# Mutating a minibinder against a clostridial Death-on-curing family protein

Target, a Death-on-curing family protein from Clostridia: MEDIELLCIDDILIIHKEAIEMFGGSSEYYQDSITRVKSIIDQQYPHFDYDKYPTPFKKASMLWYFLTKNHCFVDGNKRVGFYAATVLLKINGYSDLIDDDEAYEKAIEITCLHLTGEDLDQYIIELSTWLEKRFTD

Starting binder: MARELSDEEVLEYVREGVRRAKNRRSRRIIIIILIELLFDDNGSSYVDIDDDDSPEEVAEKILEGLREYRRRKRR

In silico complex, binder last:
């Protein structure tokens, strides 16, 4: 647990830039884009000795969900969410078997959800299981 | 959305991306994300990037891996 390699703000900004370069869209930030991203990536860490997302798969799922939904950037939020998840898992030694269509369908599902509280917590667990079935070490 | 890139387009994207790296960590992240963007799945099994590879060497290795990946998906 203690040895999970995490993403920093610069990693997310790199992911955003490369996704925009490849697929297009505005590379512009909102005035508070950095603050929004930092708030999300801070959730990778324990708070008050409690780690809400104690596995790489739960951390990846949290990043995917919130980066997709929180409108941190003008464009590219769905891709940033997905690639933050896969990059986190890859730096922790996992290889993925997800095809692009399957990933796209899941990203669309996330954008359509409107979850809070326990329903959201349960969804992130389910998403982590979905990822775990699709990655190998 | 994205069309299949030509060999020259792949080389340019990879070279320019790797050249933007500020340090060794950002280089690692850039290489990972470029492979994720260019391959539909498990692209890391097709490339072996060394820590001291130049942007040009990284681009050539990724292109070579992408050619092998495309051959396998066609057959």
């Amino acid at each position: 647990m203690e040895d999970i390699e995490l993403l920093c703000i610069d990693d997310i900004l790199i992911i955003h830039k490369e996704a925009i370069e490849m697929f297009g869209g505005s590379s512009e930030y909102y005035q508070d884009s950095i603050t929004r991203v930092k708030s999300i990536i801070d959730q990778q860490y324990p708070h008050f000795d409690y780690d809400k997302y104690p596995t790489p798969f739960k951390k990846a799922s949290m990043l995917w969900y919130f980066l997709t939904k929180n409108h941190c950037f003008v464009d590219g939020n769905k891709r940033v969410g997905f690639y933050a998840a896969t990059v986190l898992l890859k730096i922790n030694g996992y290889s993925d078997l997800i095809d692009d269509d399957e990933a796209y369908e899941k990203a669309i599902e996330i954008t359509c959800l409107h979850l809070t509280g326990e329903d959201l917590d349960q969804y992130i667990i389910e998403l982590s299981t979905w990822l775990e079935k699709r990655f190998t070490d | 959305m994205a069309r299949e890139l030509s060999d020259e387009e792949v080389l340019e994207y990879v070279r320019e991306g790797v050249r933007r790296a500020k340090n060794r960590r950002s280089r690692r992240i850039i290489i990972i994300i470029l492979i994720e963007l260019l391959f539909d799945d498990n692209g890391s099994s097709y490339v072996d990037i060394d820590d001291d590879d130049s942007p040009e060497e990284v681009a050539e290795k990724i292109l070579e891996g992408l050619r092998e990946y495309r051959r396998r998906k066609r057959r």

All structures and binding effects described here are computed, not measured.

## M1Y, R28L, I32Q and E36D

Together, these mutations greatly weaken predicted affinity relative to the starting design, which remains the incumbent. On the binder's second helix, Arg28 and Glu36 originally form salt bridges with target Glu5 and Lys90, and Ile32 rests on target Val87. N-terminal Met1 only grazes the target. The candidate cannot be placed reliably, so its contacts are unknown and no single mutation can be blamed.

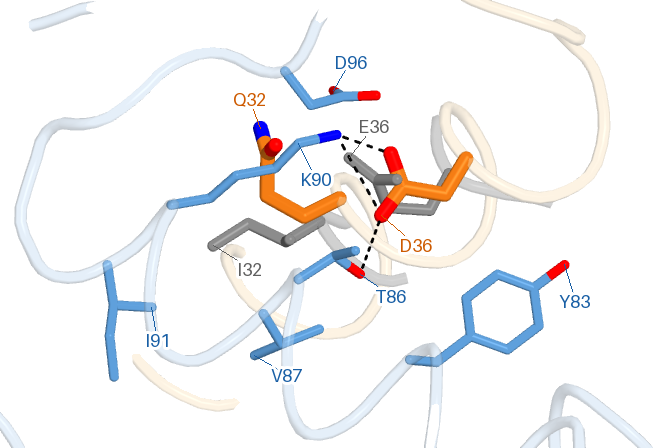
E36D and I32Q, with old side chains in gray, new ones in orange, and target residues including Tyr83, Val87 and Lys90 in blue. Only one of the repeated predictions is pictured each time, with dashes for its possible hydrogen bonds; the text goes by what most predictions agree on, which may be fewer bonds.

## L37M

By the model's reckoning, the L37M variant is a stronger binder than the incumbent, and it takes over that role. Leucine and methionine at this second-helix position touch the same largely nonpolar patch: target Glu18, Ala19, Met22, Phe23 and Tyr83. The flexible, unbranched methionine may fit more comfortably, but the contacts alone do not explain the gain.

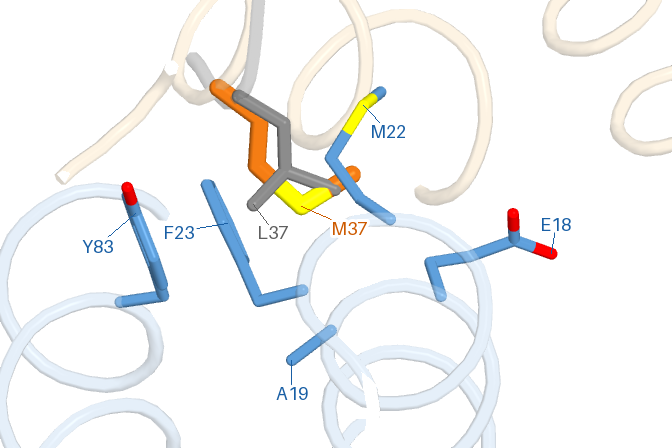
L37M among target Glu18, Ala19, Met22, Phe23 and Tyr83.

## R20L, R28K, E36Y and D41S

Predicted binding, given these mutations, drops sharply. Leu20, on the binder's first helix, cannot keep arginine's salt bridge to target Glu18. Binder Lys28 loses both the bridge to target Glu5 and a hydrogen bond to the Ile91 backbone, while loop residue Ser41 lets go of target Leu97. Binder Tyr36 reaches target Phe82 and Thr86 and hydrogen-bonds to Asp96, but gives up the charge pairing with Lys90. The broader contact apparently cannot repay the combined losses.

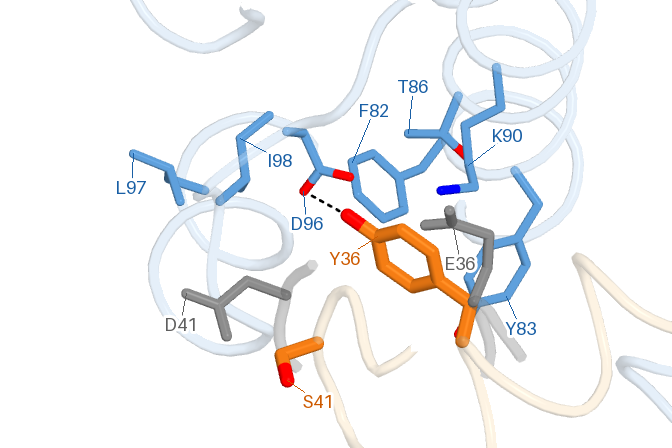
E36Y and D41S near target Phe82, Lys90, Asp96 and Leu97.

## M1F

M1F leaves predicted affinity about as it is. At the binder's N-terminus, methionine touches target Tyr104, whereas phenylalanine also reaches Arg79, Phe82, Ala103 and Ala107, and its backbone hydrogen-bonds to target Asp100. An aromatic ring seems suited to these surroundings, yet the added contacts bring no clear advantage, and the mutation is set aside.

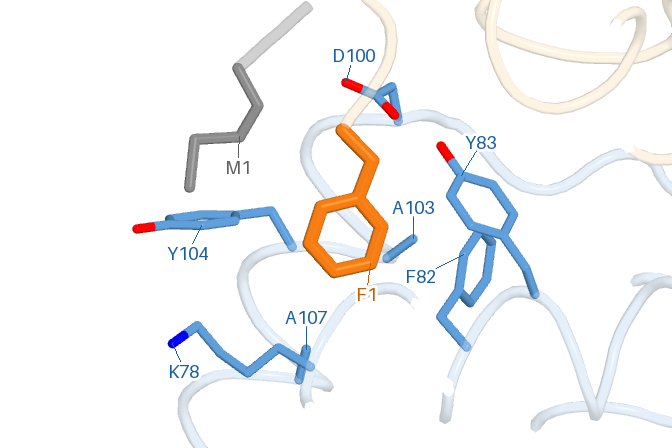
M1F, with the old binder laid onto the new pose, near target Phe82, Asp100 and Tyr104.

## S44D

As modelled, the S44D variant binds about as well as the incumbent, which stays. In the loop after the binder's second helix, a hydrogen bond to target Lys90 becomes a salt bridge. The new carboxylate also lies near target Asp96, so repulsion may offset the attraction.

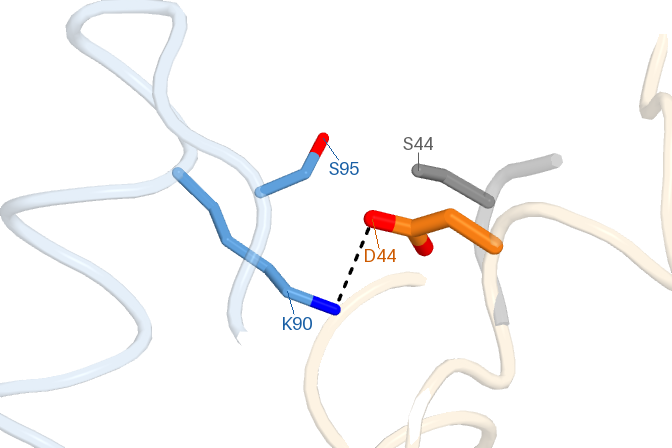
S44D beside target Lys90 and Ser95.

## I33L

With I33L, computed binding stays roughly level, and the incumbent stands. Isoleucine on the second helix meets target Glu18 and Tyr83, and leucine adds Ile14, Ile15 and Val87. Meanwhile, binder Tyr13 loses its hold on target Glu21, and binder Ile29 leaves target Ile14. Moving the side chain's branch point seems to redistribute contact without a net benefit.

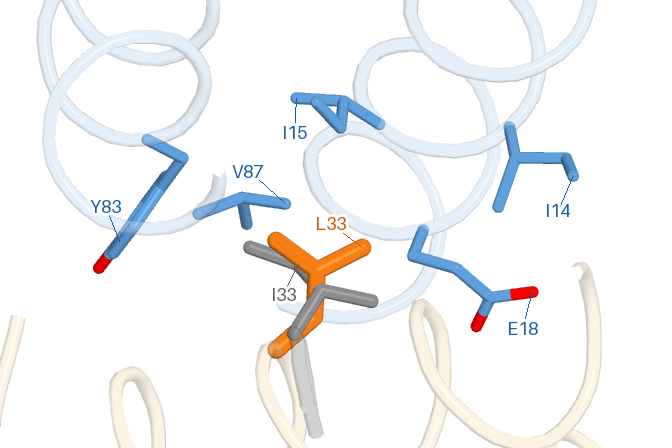
I33L among target Ile14, Ile15, Glu18, Tyr83 and Val87.

## M37I

M37I makes little difference to predicted affinity, so methionine is kept. Isoleucine misses target Ala19 but still covers Glu18, Met22, Phe23 and Tyr83. The patch appears to accept more than one hydrophobic shape, although the contacts do not show why isoleucine matches methionine when leucine falls short.

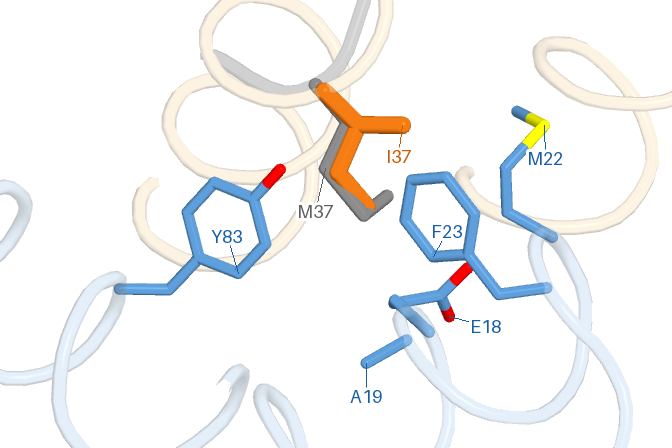
M37I facing target Ala19, Met22, Phe23 and Tyr83.

## N42H

The model rates the N42H variant about equal to the incumbent, and it is not adopted. The binder loop exchanges a backbone-to-backbone hydrogen bond with target Asp96 for histidine's contact with target Leu97, plausibly an even trade.

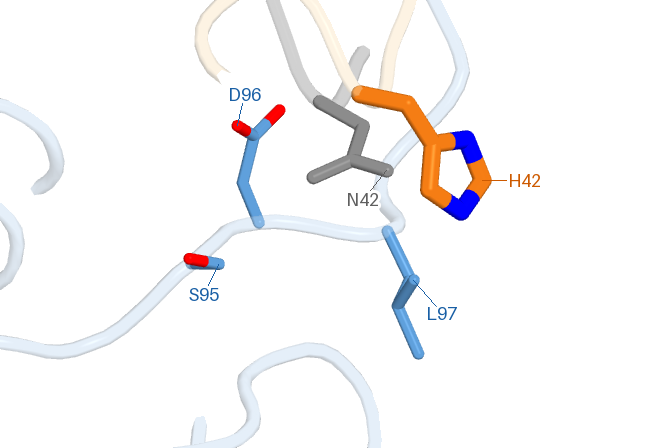
N42H alongside target Ser95, Asp96 and Leu97.

## M1W, G17K, R20W and M37R

Under these mutations, predicted binding falls steeply. Lys17 on the binder's first helix pairs with target Glu18 and Glu21 but approaches the target's own Lys17. Binder Trp20 loses the bridge to target Glu18, and binder Trp1 leaves target Tyr104. Binder Arg37 retains only target Met22 from methionine's patch. A charge is probably ill suited to that nonpolar site, though its effect is not isolated.

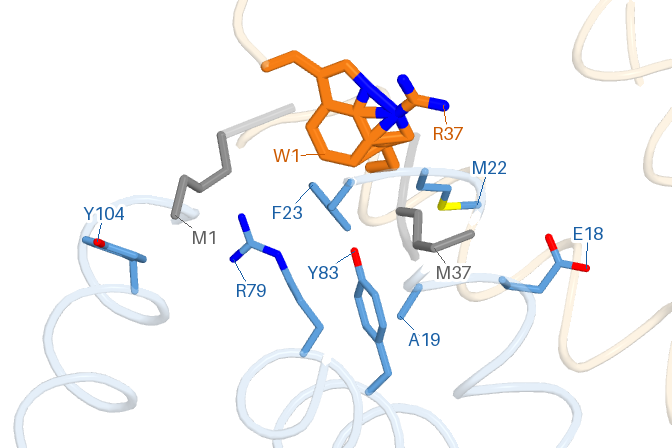
M37R and M1W with target Met22, Phe23, Tyr83 and Tyr104.

## R20K, S26N, M37G and N42Y

This combination weakens predicted affinity severely. Binder Lys20 still pairs with target Glu18, and Asn26 on the second helix settles against target Ile14. However, binder Tyr42 loses the backbone bond to target Asp96, and binder Gly37, lacking a side chain, hardly reaches target Met22, Phe23 and Tyr83. Uncovering that patch is a likely cost, and glycine may also loosen the helix.

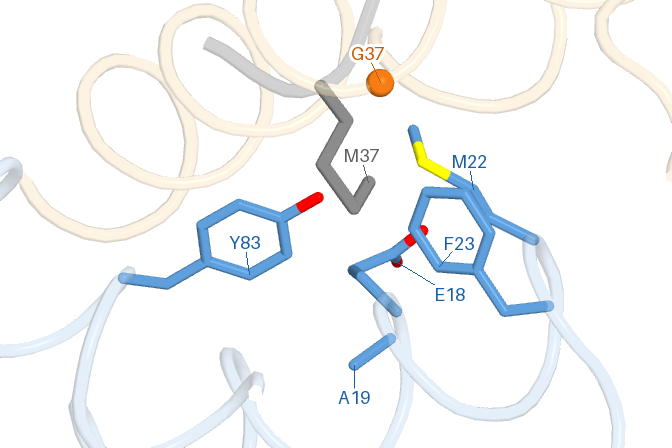
M37G opposite target Glu18, Ala19, Met22, Phe23 and Tyr83.

## D40E

The D40E variant is computed to bind about as well as the incumbent and does not replace it. Either acid at this loop position lies against target Asp100, so the longer side chain preserves both the contact and the meeting of like charges.

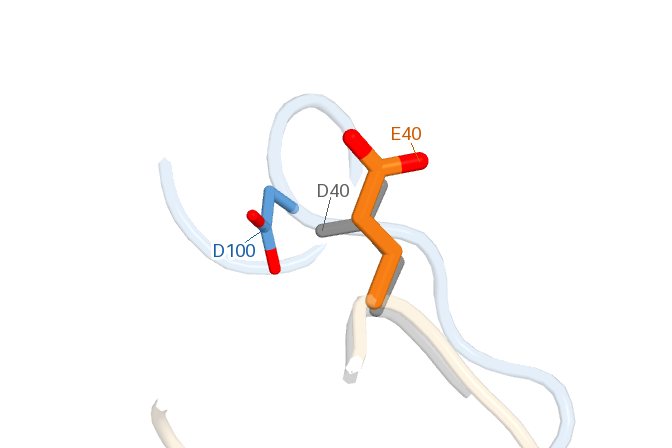
D40E next to target Asp100.

## L5A, S26Q, D40S and N42Y

Expected binding drops a long way with this set. In the binder's N-terminal loop, Ala5 loses leucine's contact with target Met22. Binder Gln26 meets target Ile14, Ser40 replaces a like-charge encounter with a hydrogen bond to target Asp100, and Tyr42 trades the backbone bond to target Asp96 for contact with Leu97. Binder Ile29 and Ile33 also slip from target Ile14 and Tyr83, so lost packing may outweigh the gains.

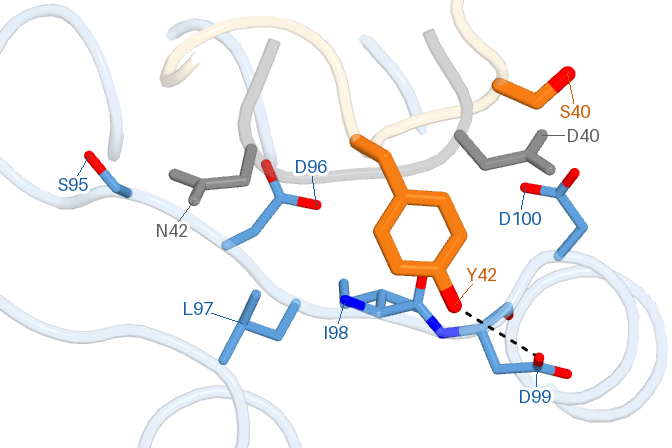
N42Y and D40S along the target loop from Ser95 to Asp100.

## L34V

L34V leaves predicted affinity essentially unchanged and is not retained. Leucine at this second-helix position only brushes target Glu18 and Met22, and the shorter valine makes no lasting contact. There seems to be little to lose at this edge of the interface.

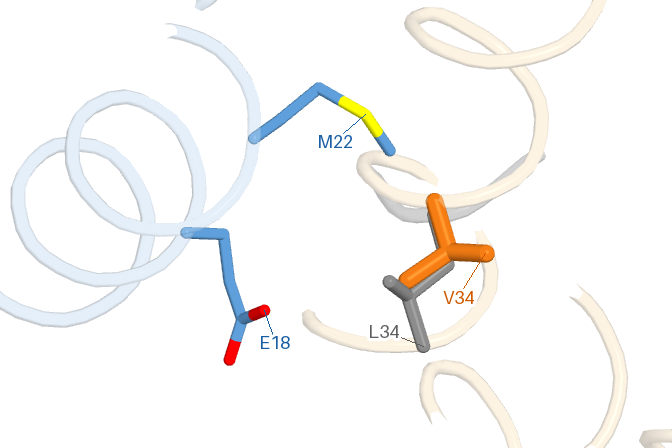
L34V near target Glu18 and Met22.

## R20Y, I29V, L38M and D40Y

In the model's estimate, this candidate is a weaker binder than the incumbent. Binder Tyr20 forfeits the salt bridge to target Glu18. On the second helix, the smaller Val29 keeps target Val87 but loses Asp11 and Ile14, while Met38 touches target Met22 as leucine does. Binder Tyr40 gains a backbone hydrogen bond with target Asp100, apparently too little to compensate.

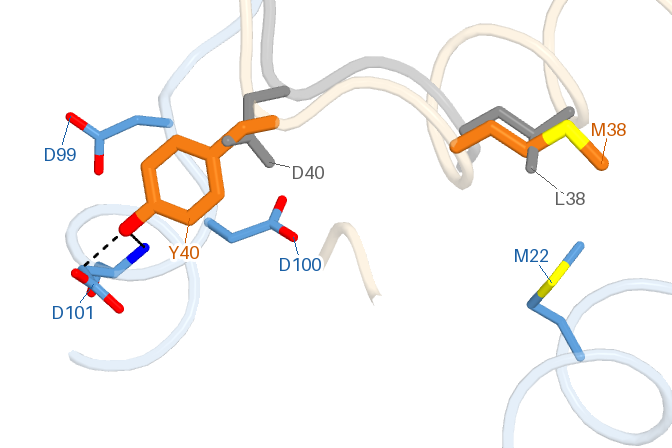
D40Y and L38M with target Met22, Asp99, Asp100 and Asp101.

## Y13M, R20E, R28I and I29L

Modelled binding, given these mutations, declines sharply. Met13 on the binder's first helix lacks tyrosine's hydrogen bond to the target Glu21 backbone. Binder Glu20 pairs with target Lys17 in place of Glu18, and binder Leu29 loses target Ile14. Binder Ile28 keeps none of arginine's links to target Glu5 and Ile91. The loss of several polar anchors at once is a plausible cause.

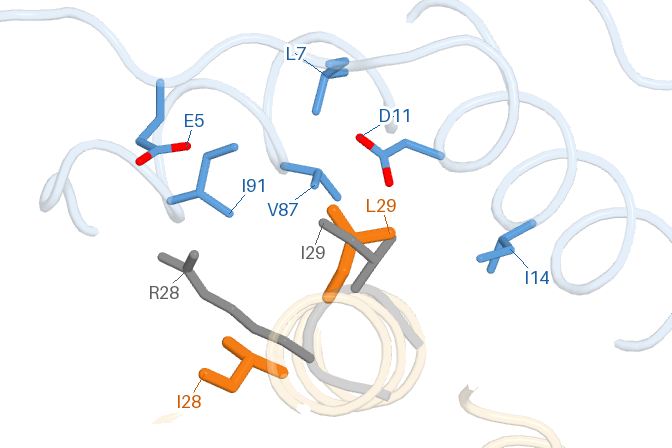
I29L and R28I near target Glu5, Asp11, Ile14, Val87 and Ile91.

## G17F

G17F alone greatly weakens predicted affinity. Glycine on the first helix scarcely meets target Glu18, whereas phenylalanine lies across target Lys17, Glu18 and Glu21. Binder Arg20 loses its salt bridge to target Glu18, and the second helix loses contacts with target Ile14 and Tyr83. The ring probably crowds this charged surface and displaces more useful interactions.

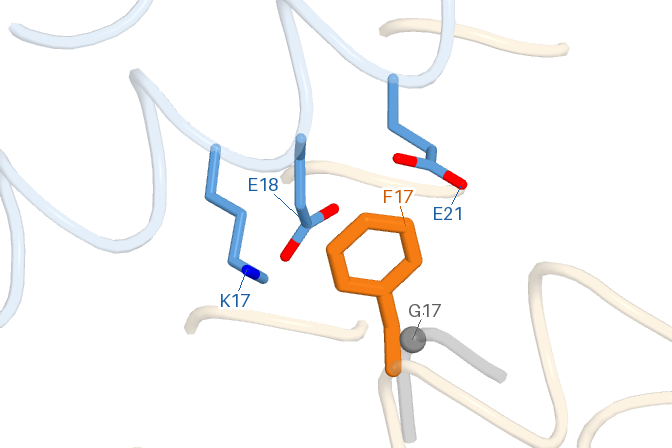
G17F against target Lys17, Glu18 and Glu21.

## M1F, A2T, I33L and S44D

By the model's reckoning, this candidate binds more strongly and becomes the incumbent, with its mutations joining L37M. Binder Phe1 nestles among target Phe82, Tyr83, Ala103, Tyr104 and Ala107, also touching Lys78 and Arg79. Its neighbor Thr2 makes a hydrogen bond to target Asp100 that alanine lacks. Binder Leu33 adds target Ile15 and Val87, and binder Asp44 forms a salt bridge with target Lys90.

M1F, I33L and S44D are each about neutral alone. Thr2 may steady the N-terminus, or small benefits may add up. A2T is never tested alone, so the credit belongs to the combination.

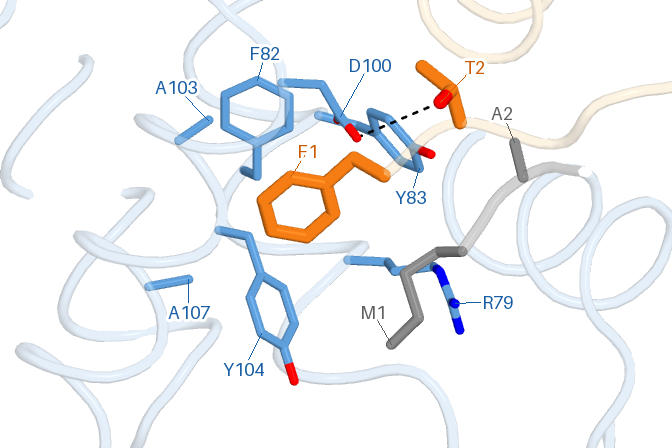
M1F and A2T, with the old binder laid onto the new pose, near target Phe82, Tyr83, Asp100 and Tyr104.

## I32A

Predicted binding falls far below the new incumbent's with I32A. Isoleucine on the second helix covers target Val87 and Lys90, but alanine reaches only Lys90. Farther away, binder Thr2 loses its hydrogen bond to target Asp100. The simplest inference is that nonpolar bulk over target Val87 helps seat the helix.

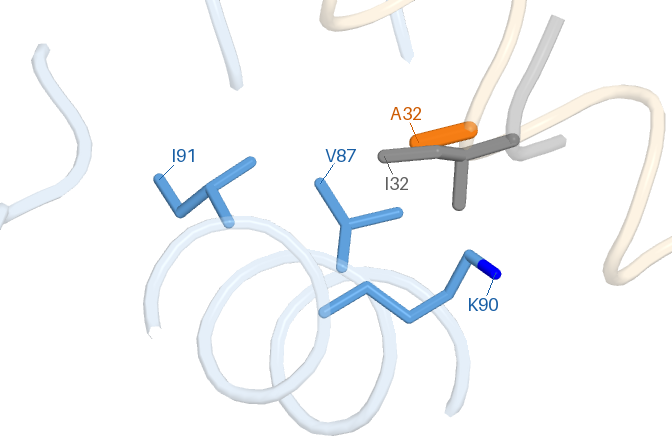
I32A beside target Val87, Lys90 and Ile91.

## Y13F, R25K, E36F and L38I

These mutations weaken predicted affinity, and the incumbent is kept. Binder Phe13 and Ile38 meet target Met22 much as their predecessors do. On the second helix, Lys25 keeps arginine's links to target Asp11 and the Leu6 backbone but loses Glu5. Binder Phe36 gains contact with target Phe82 and Thr86 at the price of the Lys90 bridge. The lost charge pairs are a likely, though unisolated, cause.

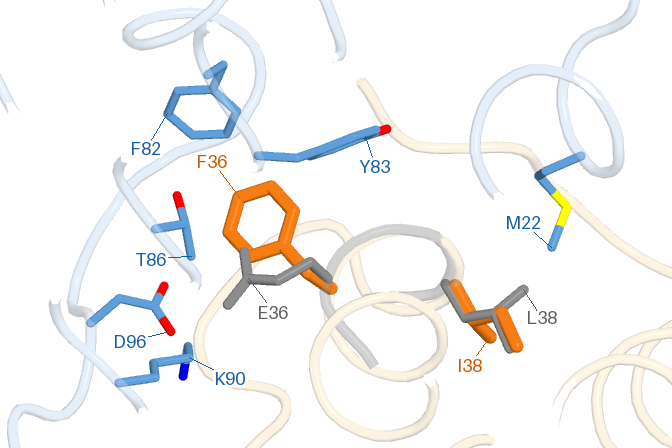
E36F and L38I with target Met22, Phe82, Tyr83 and Lys90.

## The resulting design

The best design carries M1F, A2T, I33L, L37M and S44D, and is predicted to bind far more strongly than the starting binder.

Final sequence: FTRELSDEEVLEYVREGVRRAKNRRSRRIIIILLIEMLFDDNGDSYVDIDDDDSPEEVAEKILEGLREYRRRKRR

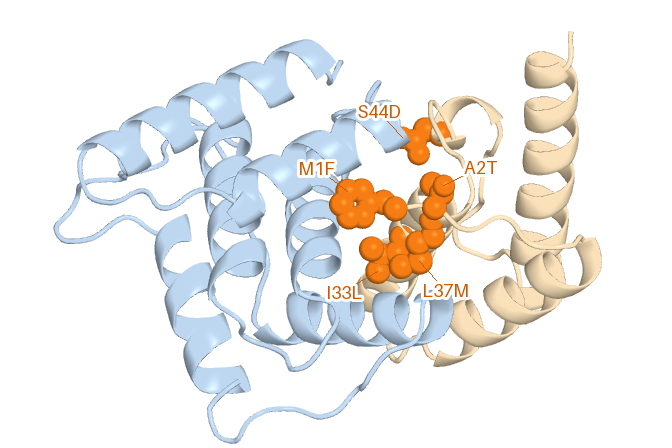
The final complex, with the target in pale blue, the binder in pale orange, and side chains that differ from the start as orange spheres.

## What this target wants from a binder

The predictions favor a helix with a substantial hydrophobic face. Binder position 37 suits methionine or isoleucine against target Met22, Phe23 and Tyr83. Binder Ile32 covers target Val87, flanked by Ile29 and either leucine or isoleucine at 33. At the N-terminus, an aromatic ring near target Phe82 and Tyr104 and a hydrogen-bond donor for target Asp100 are favored in combination with binder Leu33 and Asp44.

Around this core, the favored designs keep complementary charges: binder Arg20 for target Glu18, Arg25 for target Glu5 and Asp11, and Glu36 for target Lys90. Binder Arg28 bonds to the target Ile91 backbone. The case for these residues is less direct, since they are replaced only in groups.

Conservative changes at binder positions 34, 40 and 42 are tolerated. The predictions argue most clearly against a bulky residue at 17 or a small one at 32, and more tentatively against arginine or glycine at 37 and against trading salt bridges for aromatic contact.